# Substitutions in an antibody Fv against a Methanohalophilus cell surface protein

The target, a cell surface protein from Methanohalophilus: MADTLTVDGSQGADYRSMQQAVNNATSGDTILVYPGNYTESVYINKKLTIISKSGNPADTIVNAAIISDRHHIETDDVFNVNADGVVISGFTSFFHSKSH

The starting antibody Fv: VH: EVQLVQSGAEVKKPGSSVKVSCKASGGTFRDYSYSWVRQAPGQGLEWMGGIILIIDEINYAQKFQGRVTITADESTSTAYMELSSLRSEDTAVYYCARESDNTRKPLDSWGQGTLVTVSS VL: NFMLTQPHSVSESPGKTVTISCTRSSGSISGLNVNWYQQRPGSAPTTVIYRNTNRPSGVPDRFSGSIDSSSNSASLTISGLKTEDEADYYCQSAEADTKEAVFGGGTKLTVL

Predicted complex (target, then binder):
């Protein structure tokens, strides 16, 4: 049976980060993300539906983690998908390049 | 096994500050959230604030905003809570708590508690 | 923010069933999870229910949690009461907007 997992920065959600939810999810689960500003890169290796609770991308913002070296700063992708059937919807995502 | 070991009891004067430490073992320190919860003698549990290291977020209960500072030192796997401008009603046992390994229980492992007594 | 209201105390005989209520003052009880904690004198709390209805490993199946949307409340039910169940019990939820955790006032359970 597919489950719905919640993400929020409060102590009332199942998880505080999307990556925590993905790591603990079973294939076919839904990850429901509450409004907030999430600074993380999410790596997805199973069939999941990841959606904002409000459906309004203006209130659910994801900033890719910053990867830096001595010579320049670059960002990772917000959602890194390596599985079939992944659905991601309802987010404002900030990222530049995934050429690496 | 998760263990949270807190610093020892303190006796403080009104107007001073206290900083309580919470050293974590078991698991990777930065993968978890840590909360501070206090309990005055004979009273209930009161959430003061928490730190979510994996997303670099700190949240405070409005009641304590401006008096509480929560920090962490990853090199020593230690979370800290500092409460300033102490009053007699701040006399309490202060607990740190960590979420479970799968993070579904947000306040699952608790420290032994630190008694802070504020008196003249 | 909202409040979670619990009865100050409840008592019941060994072998019987007790239910401890937890009523949310504003916003829906059904939004974020309700967790329940047991605290024995001189000890830190331990989780007995999480995610409204789930029991951690090692918690007896006579402990159960429920949500009643019509009364905007959660309940902890303990059947087959044992003297070792005598403790303080707290419900806990959160406010998504402020990211604050909120505890109920606590209930002292006496097993006579």
């Amino acid at each position: 049976m597919a489950d719905t997992l919640t993400v929020d920065g409060s102590q009332g959600a199942d998880y505080r980060s999307m990556q925590q939810a993905v790591n603990n999810a079973t294939s076919g689960d839904t990850i429901l993300v509450y409004p907030g500003n999430y600074t993380e890169s999410v790596y997805i290796n199973k069939k999941l539906t990841i959606i904002s609770k409000s459906g309004n991308p203006a209130d659910t913002i994801v900033n890719a983690a910053i990867i830096s070296d001595r010579h320049h700063i670059e960002t990772d992708d917000v959602f890194n998908v390596n599985a079939d059937g992944v659905v991601i919807s309802g987010f404002t995502s900030f990222f530049h390049s995934k050429s690496h | 096994e998760v263990q949270l070991v807190q610093s020892g009891a303190e006796v403080k004067k009104p107007g001073s500050s206290v900083k309580v430490s919470c050293k974590a073992s078991g698991g990777t320190f930065r993968d978890y959230s840590y909360s501070w919860v206090r309990q005055a003698p004979g009273q209930g549990l009161e959430w003061m604030g928490g730190i979510i290291l994996i997303i670099d977020e700190i949240n405070y209960a409005q009641k304590f905003q401006g008096r509480v500072t929560i920090t962490a030192d990853e090199s020593t796997s230690t979370a800290y809570m500092e409460l300033s401008s102490l009053r007699s009603e701040d006399t309490a046992v202060y607990y740190c708590a960590r979420e479970s390994d799968n993070t579904r229980k947000p306040l699952d492992s608790w420290g032994q508690g630190t008694l802070v007594t504020v008196s003249s | 923010n909202f409040m979670l209201t619990q009865p100050h105390s409840v008592s019941e005989s060994p072998g019987k069933t007790v239910t401890i209520s937890c009523t949310r003052s504003s916003g829906s009880i059904s939004g974020l999870n309700v967790n329940w904690y047991q605290q024995r004198p001189g000890s830190a709390p331990t989780t007995v229910i999480y995610r409204n209805t789930n029991r951690p490993s090692g918690v007896p199946d006579r402990f159960s949690g429920s949500i009643d949307s019509s009364s905007n409340s959660a309940s902890l039910t303990i059947s087959g009461l044992k003297t070792e169940d005598e403790a303080d019990y707290y419900c806990q939820s959160a406010e998504a907007d402020t990211k604050e955790a909120v505890f109920g006032g606590g209930t002292k359970l006496t097993v006579l």

The site centred on the target loop from D8 to S17, flanked by helical Q20 and N24 and the stretch from Y34 to E40. Binder residues carry H: (heavy chain) or L: (light chain) and are numbered sequentially along each chain; target residues have no prefix. All structures and effects on binding were computed, not measured.

## Design 1: H:S35G and H:I54L

For H:S35G with H:I54L, the prediction was much weaker binding than for the starting Fv, which served as the template (the best design so far). H:S35 had grazed Q11, while H:I54 had rested against S17 and Q20. The variant could not be placed reliably, leaving the responsible substitution unclear.

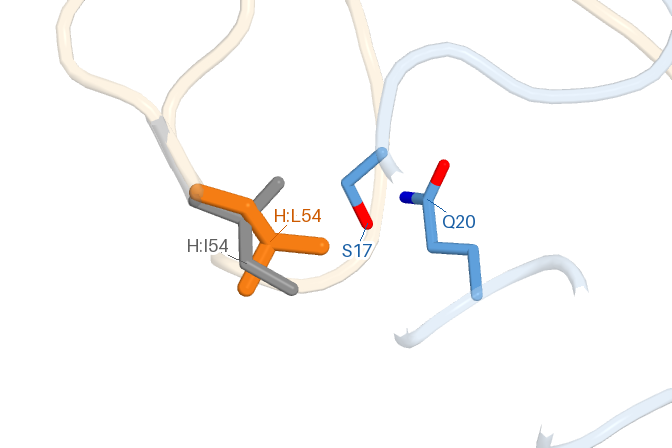
H:I54L beside S17 and Q20, with the old side chain gray, the new one orange and target residues blue. Dashes in these pictures mark polar contacts in a single prediction; the text follows the consensus of the predictions, so the two can differ.

## Design 2: L:N33T and L:A94L

L:N33T and L:A94L left the predicted hold far looser than the template's. In CDR-L1, L:N33 had hydrogen-bonded to D14 and the G12 backbone; in CDR-L3, L:A94 had lain against Q11. No dependable pose emerged, but threonine may have fallen short of the amide's partners, or leucine may have crowded the loop.

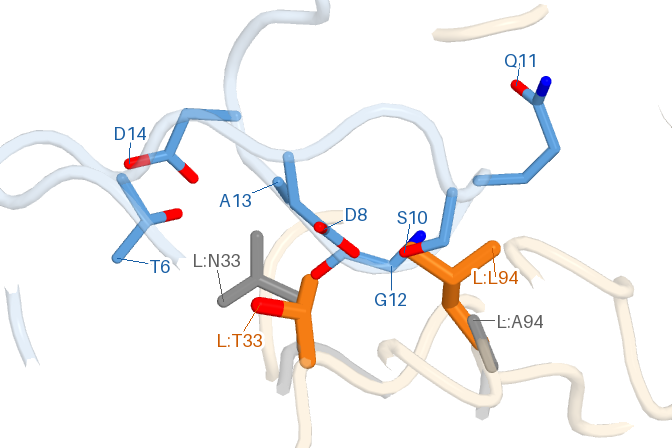
L:N33T and L:A94L near Q11, G12 and D14.

## Design 3: H:R104L and L:N33L

After H:R104L and L:N33L, the binder was expected to hold on much more loosely than the template. H:R104, in CDR-H3, had formed a salt bridge with D3 and a hydrogen bond with Y15. Leucine side chains could supply neither these bonds nor those of the L:N33 amide, although the new pose was too uncertain to interpret.

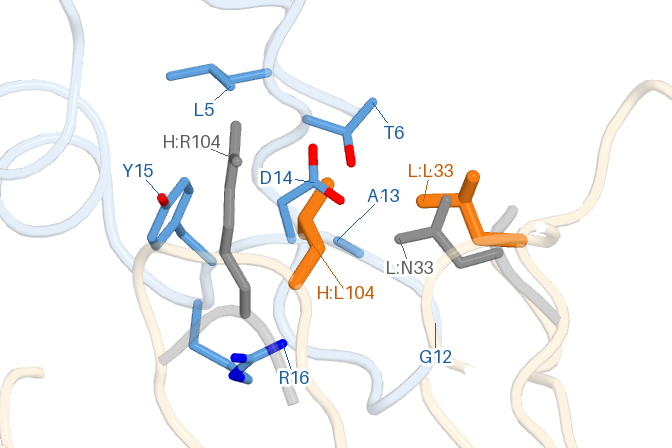
L:N33L and H:R104L near G12, D14 and Y15.

## Design 4: L:L32Y and L:A94S

With L:L32Y and L:A94S, predicted binding deteriorated sharply. L:L32 had nestled against G12, A13 and Y34, and L:A94 against Q11. A bulkier ring or an added hydroxyl might have disturbed that fit, but there was no trustworthy complex to inspect.

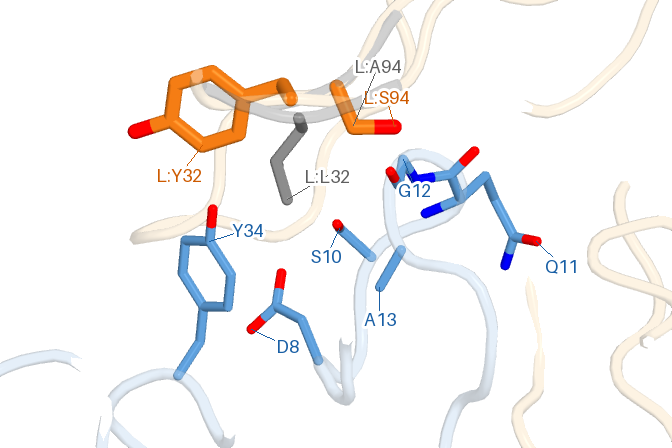
L:L32Y and L:A94S near Q11, G12, A13 and Y34.

## Design 5: H:I54L and H:E57M

H:I54L and H:E57M, both in CDR-H2, made the modelled hold far tighter, and this design became the template. H:L54 kept the contact with Q20 but not S17. Where H:E57 had only brushed N37, methionine settled against G9, perhaps because a flexible, nonpolar chain suited the exposed glycine. Elsewhere, H:D31 lost its backbone hydrogen bond to Q20, and L:K99 its contact with G9.

Since H:I54L also appeared in design 1, the loss there more likely came from H:S35G.

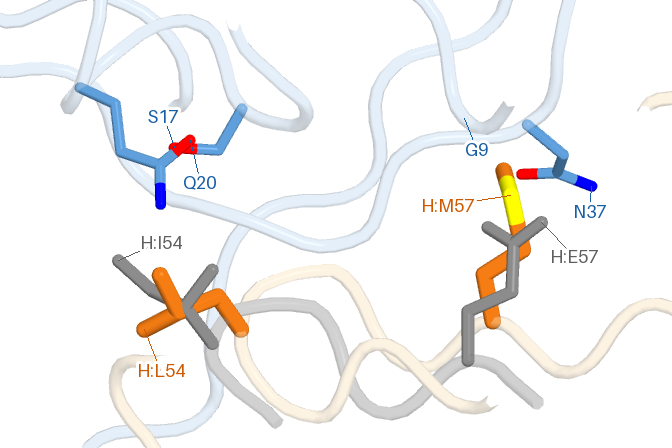
H:I54L and H:E57M with G9, S17, Q20 and N37.

## Design 6: H:S33A and L:G31D

After H:S33A and L:G31D, the binder was predicted to hold on more tightly than the template, and both were carried forward. Heavy position 33 remained a marginal contact. L:G31 had scarcely reached Y34, whereas aspartate lay against it, hydrogen-bonded to it and formed a salt bridge with K53. H:D31 also regained its bond to Q20. The contacts pointed to the aspartate, though neither substitution was tested alone.

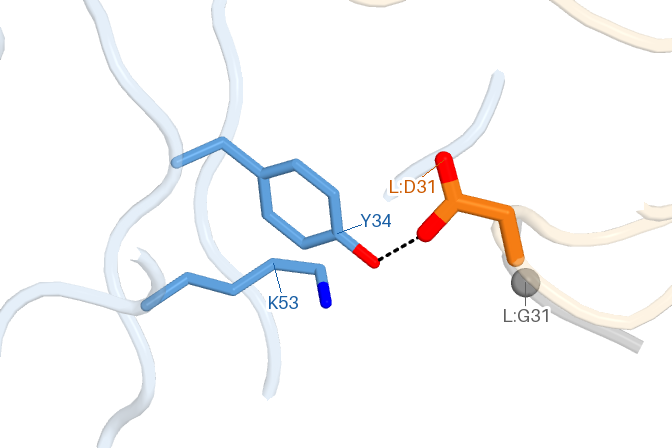
L:G31D with Y34 and K53.

## Design 7: H:P106H and L:N33H

The computed verdict on H:P106H with L:N33H was a steep decline in binding. H:P106 had sat against Q11, and L:N33 had bonded to G12 and D14. The pose was unresolved; histidine rings may have been too large for these close approaches to the loop.

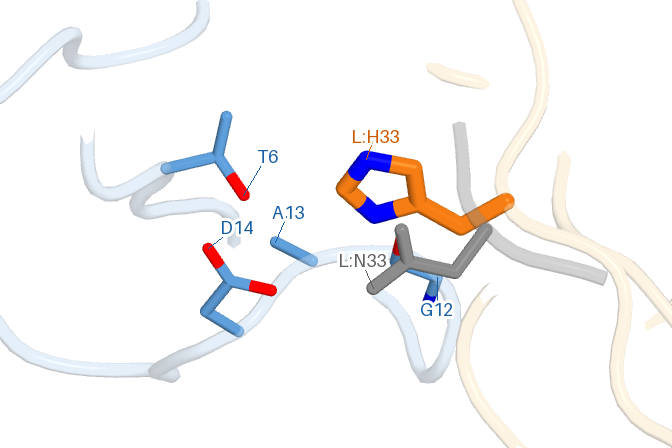
L:N33H near G12, A13 and D14.

## Design 8: H:T103L and L:K99I

H:T103L and L:K99I left the expected grip much looser than the template's. H:T103 had hydrogen-bonded to R16 and the D14 backbone. L:K99, in CDR-L3, had paired with D8 and bonded to the P35 backbone. No reliable placement was found, plausibly because hydrocarbon side chains could not replace a hydroxyl and a positive charge.

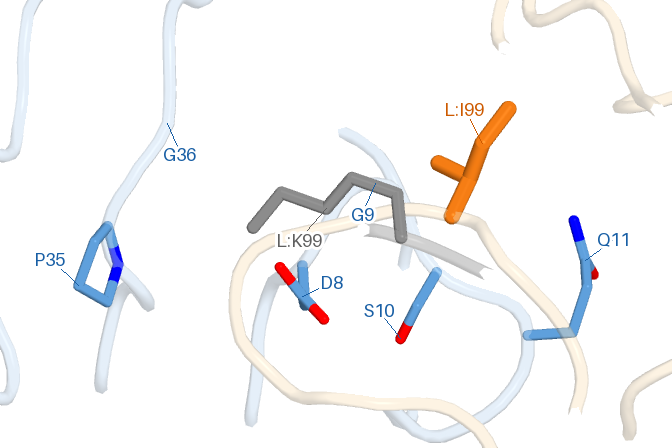
L:K99I near D8, G9, S10 and P35.

## Design 9: H:L54R and L:A94N

After H:L54R and L:A94N, the modelled binder held on far more loosely than the template. H:L54 had leaned on Q20, and L:A94 had skimmed S10, Q11 and G12. Both replacements were larger and more polar, but without a credible pose the contacts could not explain the loss.

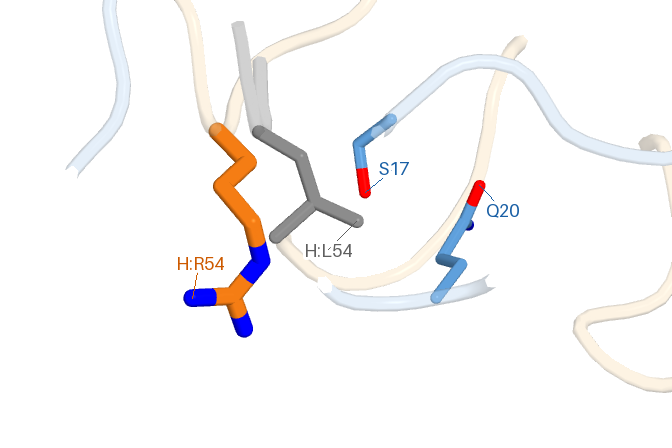
H:L54R near S17 and Q20.

## Design 10: H:L54S and H:R104F

For H:L54S with H:R104F, predicted binding improved, and the pair entered the template. Serine gave up the packing against Q20 and only grazed S17, T39 and E40. H:R104 had hydrogen-bonded to Y15; phenylalanine instead lay against Y15 and Q20, while its backbone took over the bond to R16 from H:T103. H:L107 also reached Q11, and L:R51 bonded to the D14 backbone. An aromatic ring beside Y15 may have more than compensated for the lost leucine.

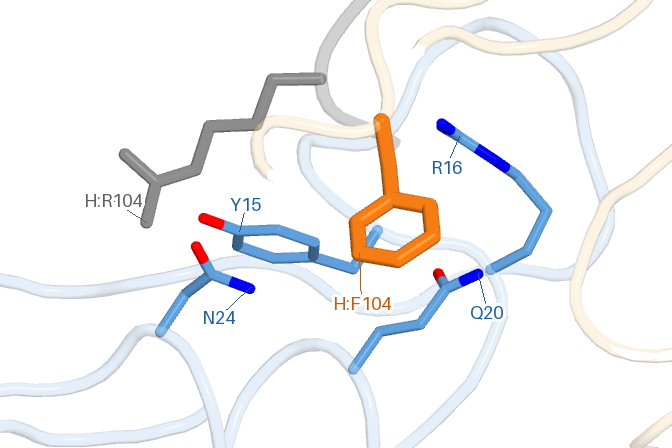
H:R104F with Y15, R16, Q20 and N24.

## Design 11: H:E99K and L:K99G

H:E99K and L:K99G greatly loosened the predicted hold. H:E99 had formed a salt bridge with R16 and a hydrogen bond with Q20, while L:K99 had paired with D8. The variant had no well-defined pose, consistent with removing both charge pairs and putting a lysine near the positive R16.

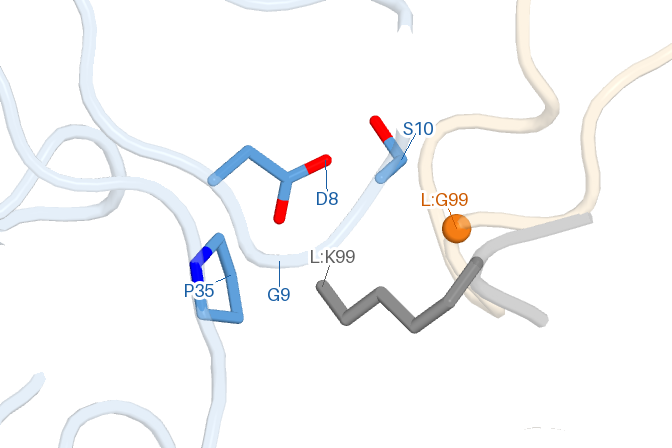
L:K99G near D8, S10 and P35.

## Design 12: H:A33R and H:S54Q

After H:A33R and H:S54Q, the binder was expected to grip much more loosely than the template. Both small residues had made only glancing contacts, H:A33 with Q11 and R16. The new arrangement was uncertain, but arginine may have crowded the loop or repelled R16.

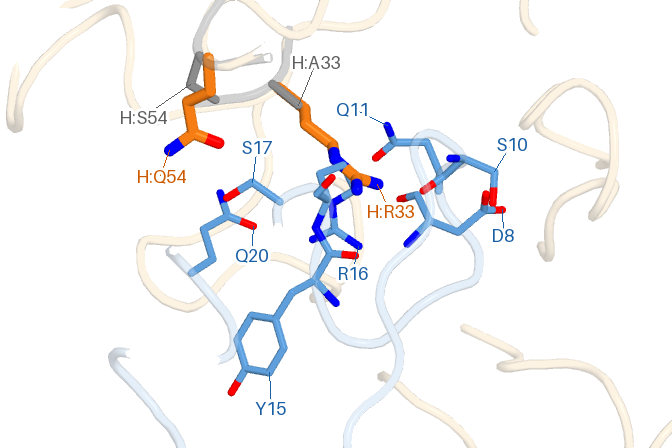
H:A33R and H:S54Q near Q11, R16, S17 and Q20.

## Design 13: H:F104A and H:P106G

With H:F104A and H:P106G, computed binding fell steeply. Alanine touched D14 and Y15 but lost the Q20 contact and the backbone bond to R16, and glycine hardly reached Q11. H:E99 exchanged its hydrogen bond to Q20 for one to Q11, and H:M57 left G9. Removing both rings probably cost CDR-H3 packing surface and rigidity.

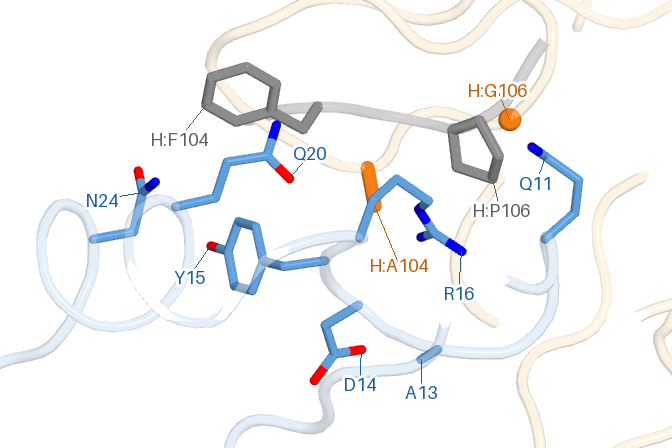
H:F104A and H:P106G with Q11, D14, Y15, R16 and Q20.

## Design 14: H:I52S and L:A96F

H:I52S and L:A96F left the modelled hold far looser than the template's. Serine kept isoleucine's contact with R16 but not G9. L:A96 had touched Y34, and phenylalanine extended to P35 and K53 as well. The pose shifted, however, and H:I55 lost S17, Y38 and its backbone pairing with T39. The new contacts apparently did not repay the disturbance to CDR-H2.

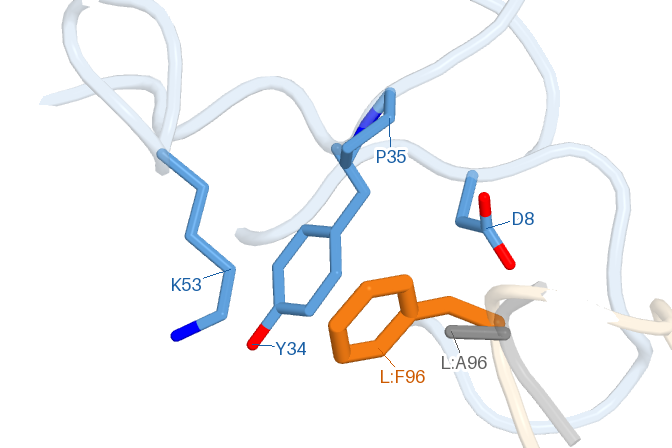
L:A96F with Y34, P35 and K53.

## Design 15: H:D56T and H:F104R

After H:D56T and H:F104R, the binder was predicted to hold on much less tightly than the template. Threonine made only slight contact with T39, where aspartate had rested. Arginine again hydrogen-bonded to Y15 but ceded R16 and Q20 to H:T103, and H:L107 lost Q11. This partial reversal of design 10 supported a preference for phenylalanine, although H:D56T may have contributed.

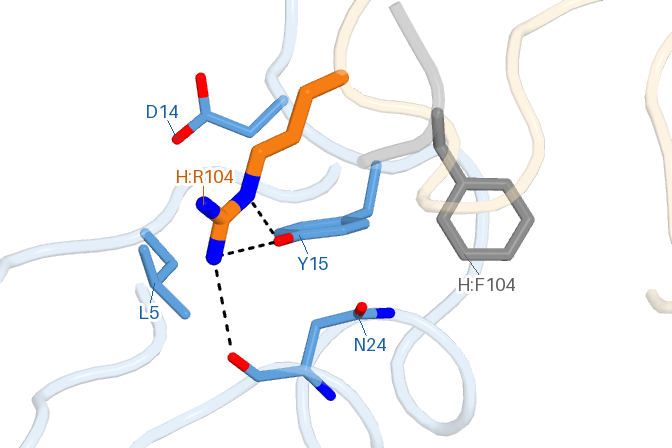
H:F104R with D14, Y15 and N24.

## Design 16: H:N102S and H:P106G

The prediction for H:N102S with H:P106G was a large loss of binding. Serine preserved asparagine's backbone hydrogen bond to N24, but glycine made no lasting contact in place of proline's with Q11. The bonds from H:E99 to Q20 and H:F104 to R16 disappeared, as in design 13, suggesting that proline had helped shape CDR-H3.

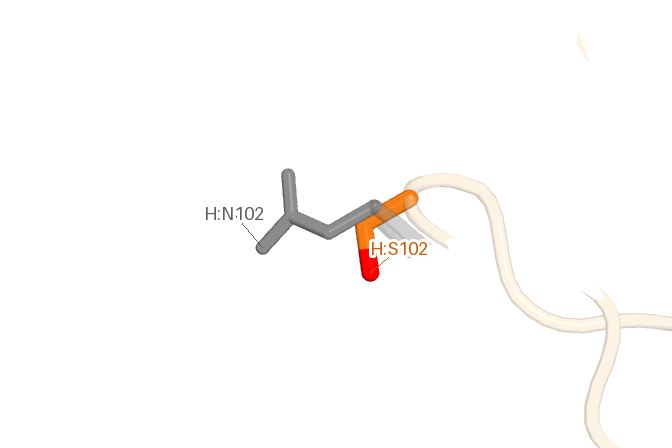
H:N102S, with no target residue close enough to be drawn.

## What the target wants from a binder

Design 10 was the best overall, with predicted binding far stronger than at the start. It carried H:S33A, H:I54S, H:E57M, H:R104F and L:G31D.

Its sequence: VH: EVQLVQSGAEVKKPGSSVKVSCKASGGTFRDYAYSWVRQAPGQGLEWMGGIILSIDMINYAQKFQGRVTITADESTSTAYMELSSLRSEDTAVYYCARESDNTFKPLDSWGQGTLVTVSS VL: NFMLTQPHSVSESPGKTVTISCTRSSGSISDLNVNWYQQRPGSAPTTVIYRNTNRPSGVPDRFSGSIDSSSNSASLTISGLKTEDEADYYCQSAEADTKEAVFGGGTKLTVL

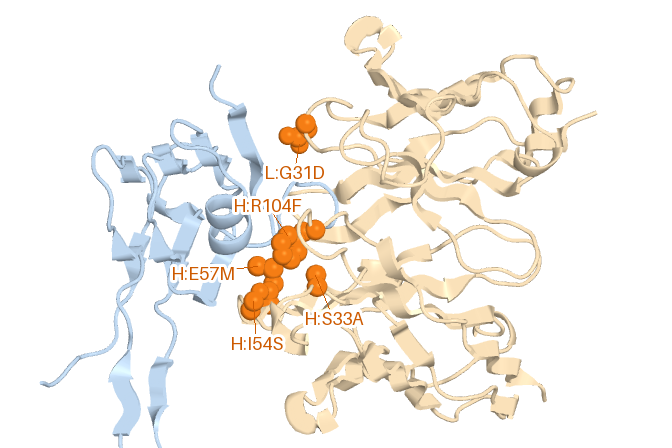
The final complex, with the target pale blue, the binder pale orange and side chains that differ from the start as orange spheres.

Because substitutions came in pairs, preferences at single positions remained inferences. The predictions favored matched polar partners around the target loop: acidic H:E99 for R16, basic L:K99 for D8 and L:R51 for D14, and the L:N33 amide for G12 and D14. At the edge, they favored aspartate at light position 31 beside Y34.

Nonpolar packing completed the interface, with aromatic H:F104 against Y15 and Q20, H:P106 against Q11, H:I52 and H:M57 against G9, H:I55 along Y38 to E40, and L:L32 against G12, A13 and Y34. The predictions favored keeping H:A33, L:A94 and L:A96 small, and argued against breaking the salt bridges to D8 and R16, replacing L:N33, or stripping CDR-H3 of its phenylalanine and proline.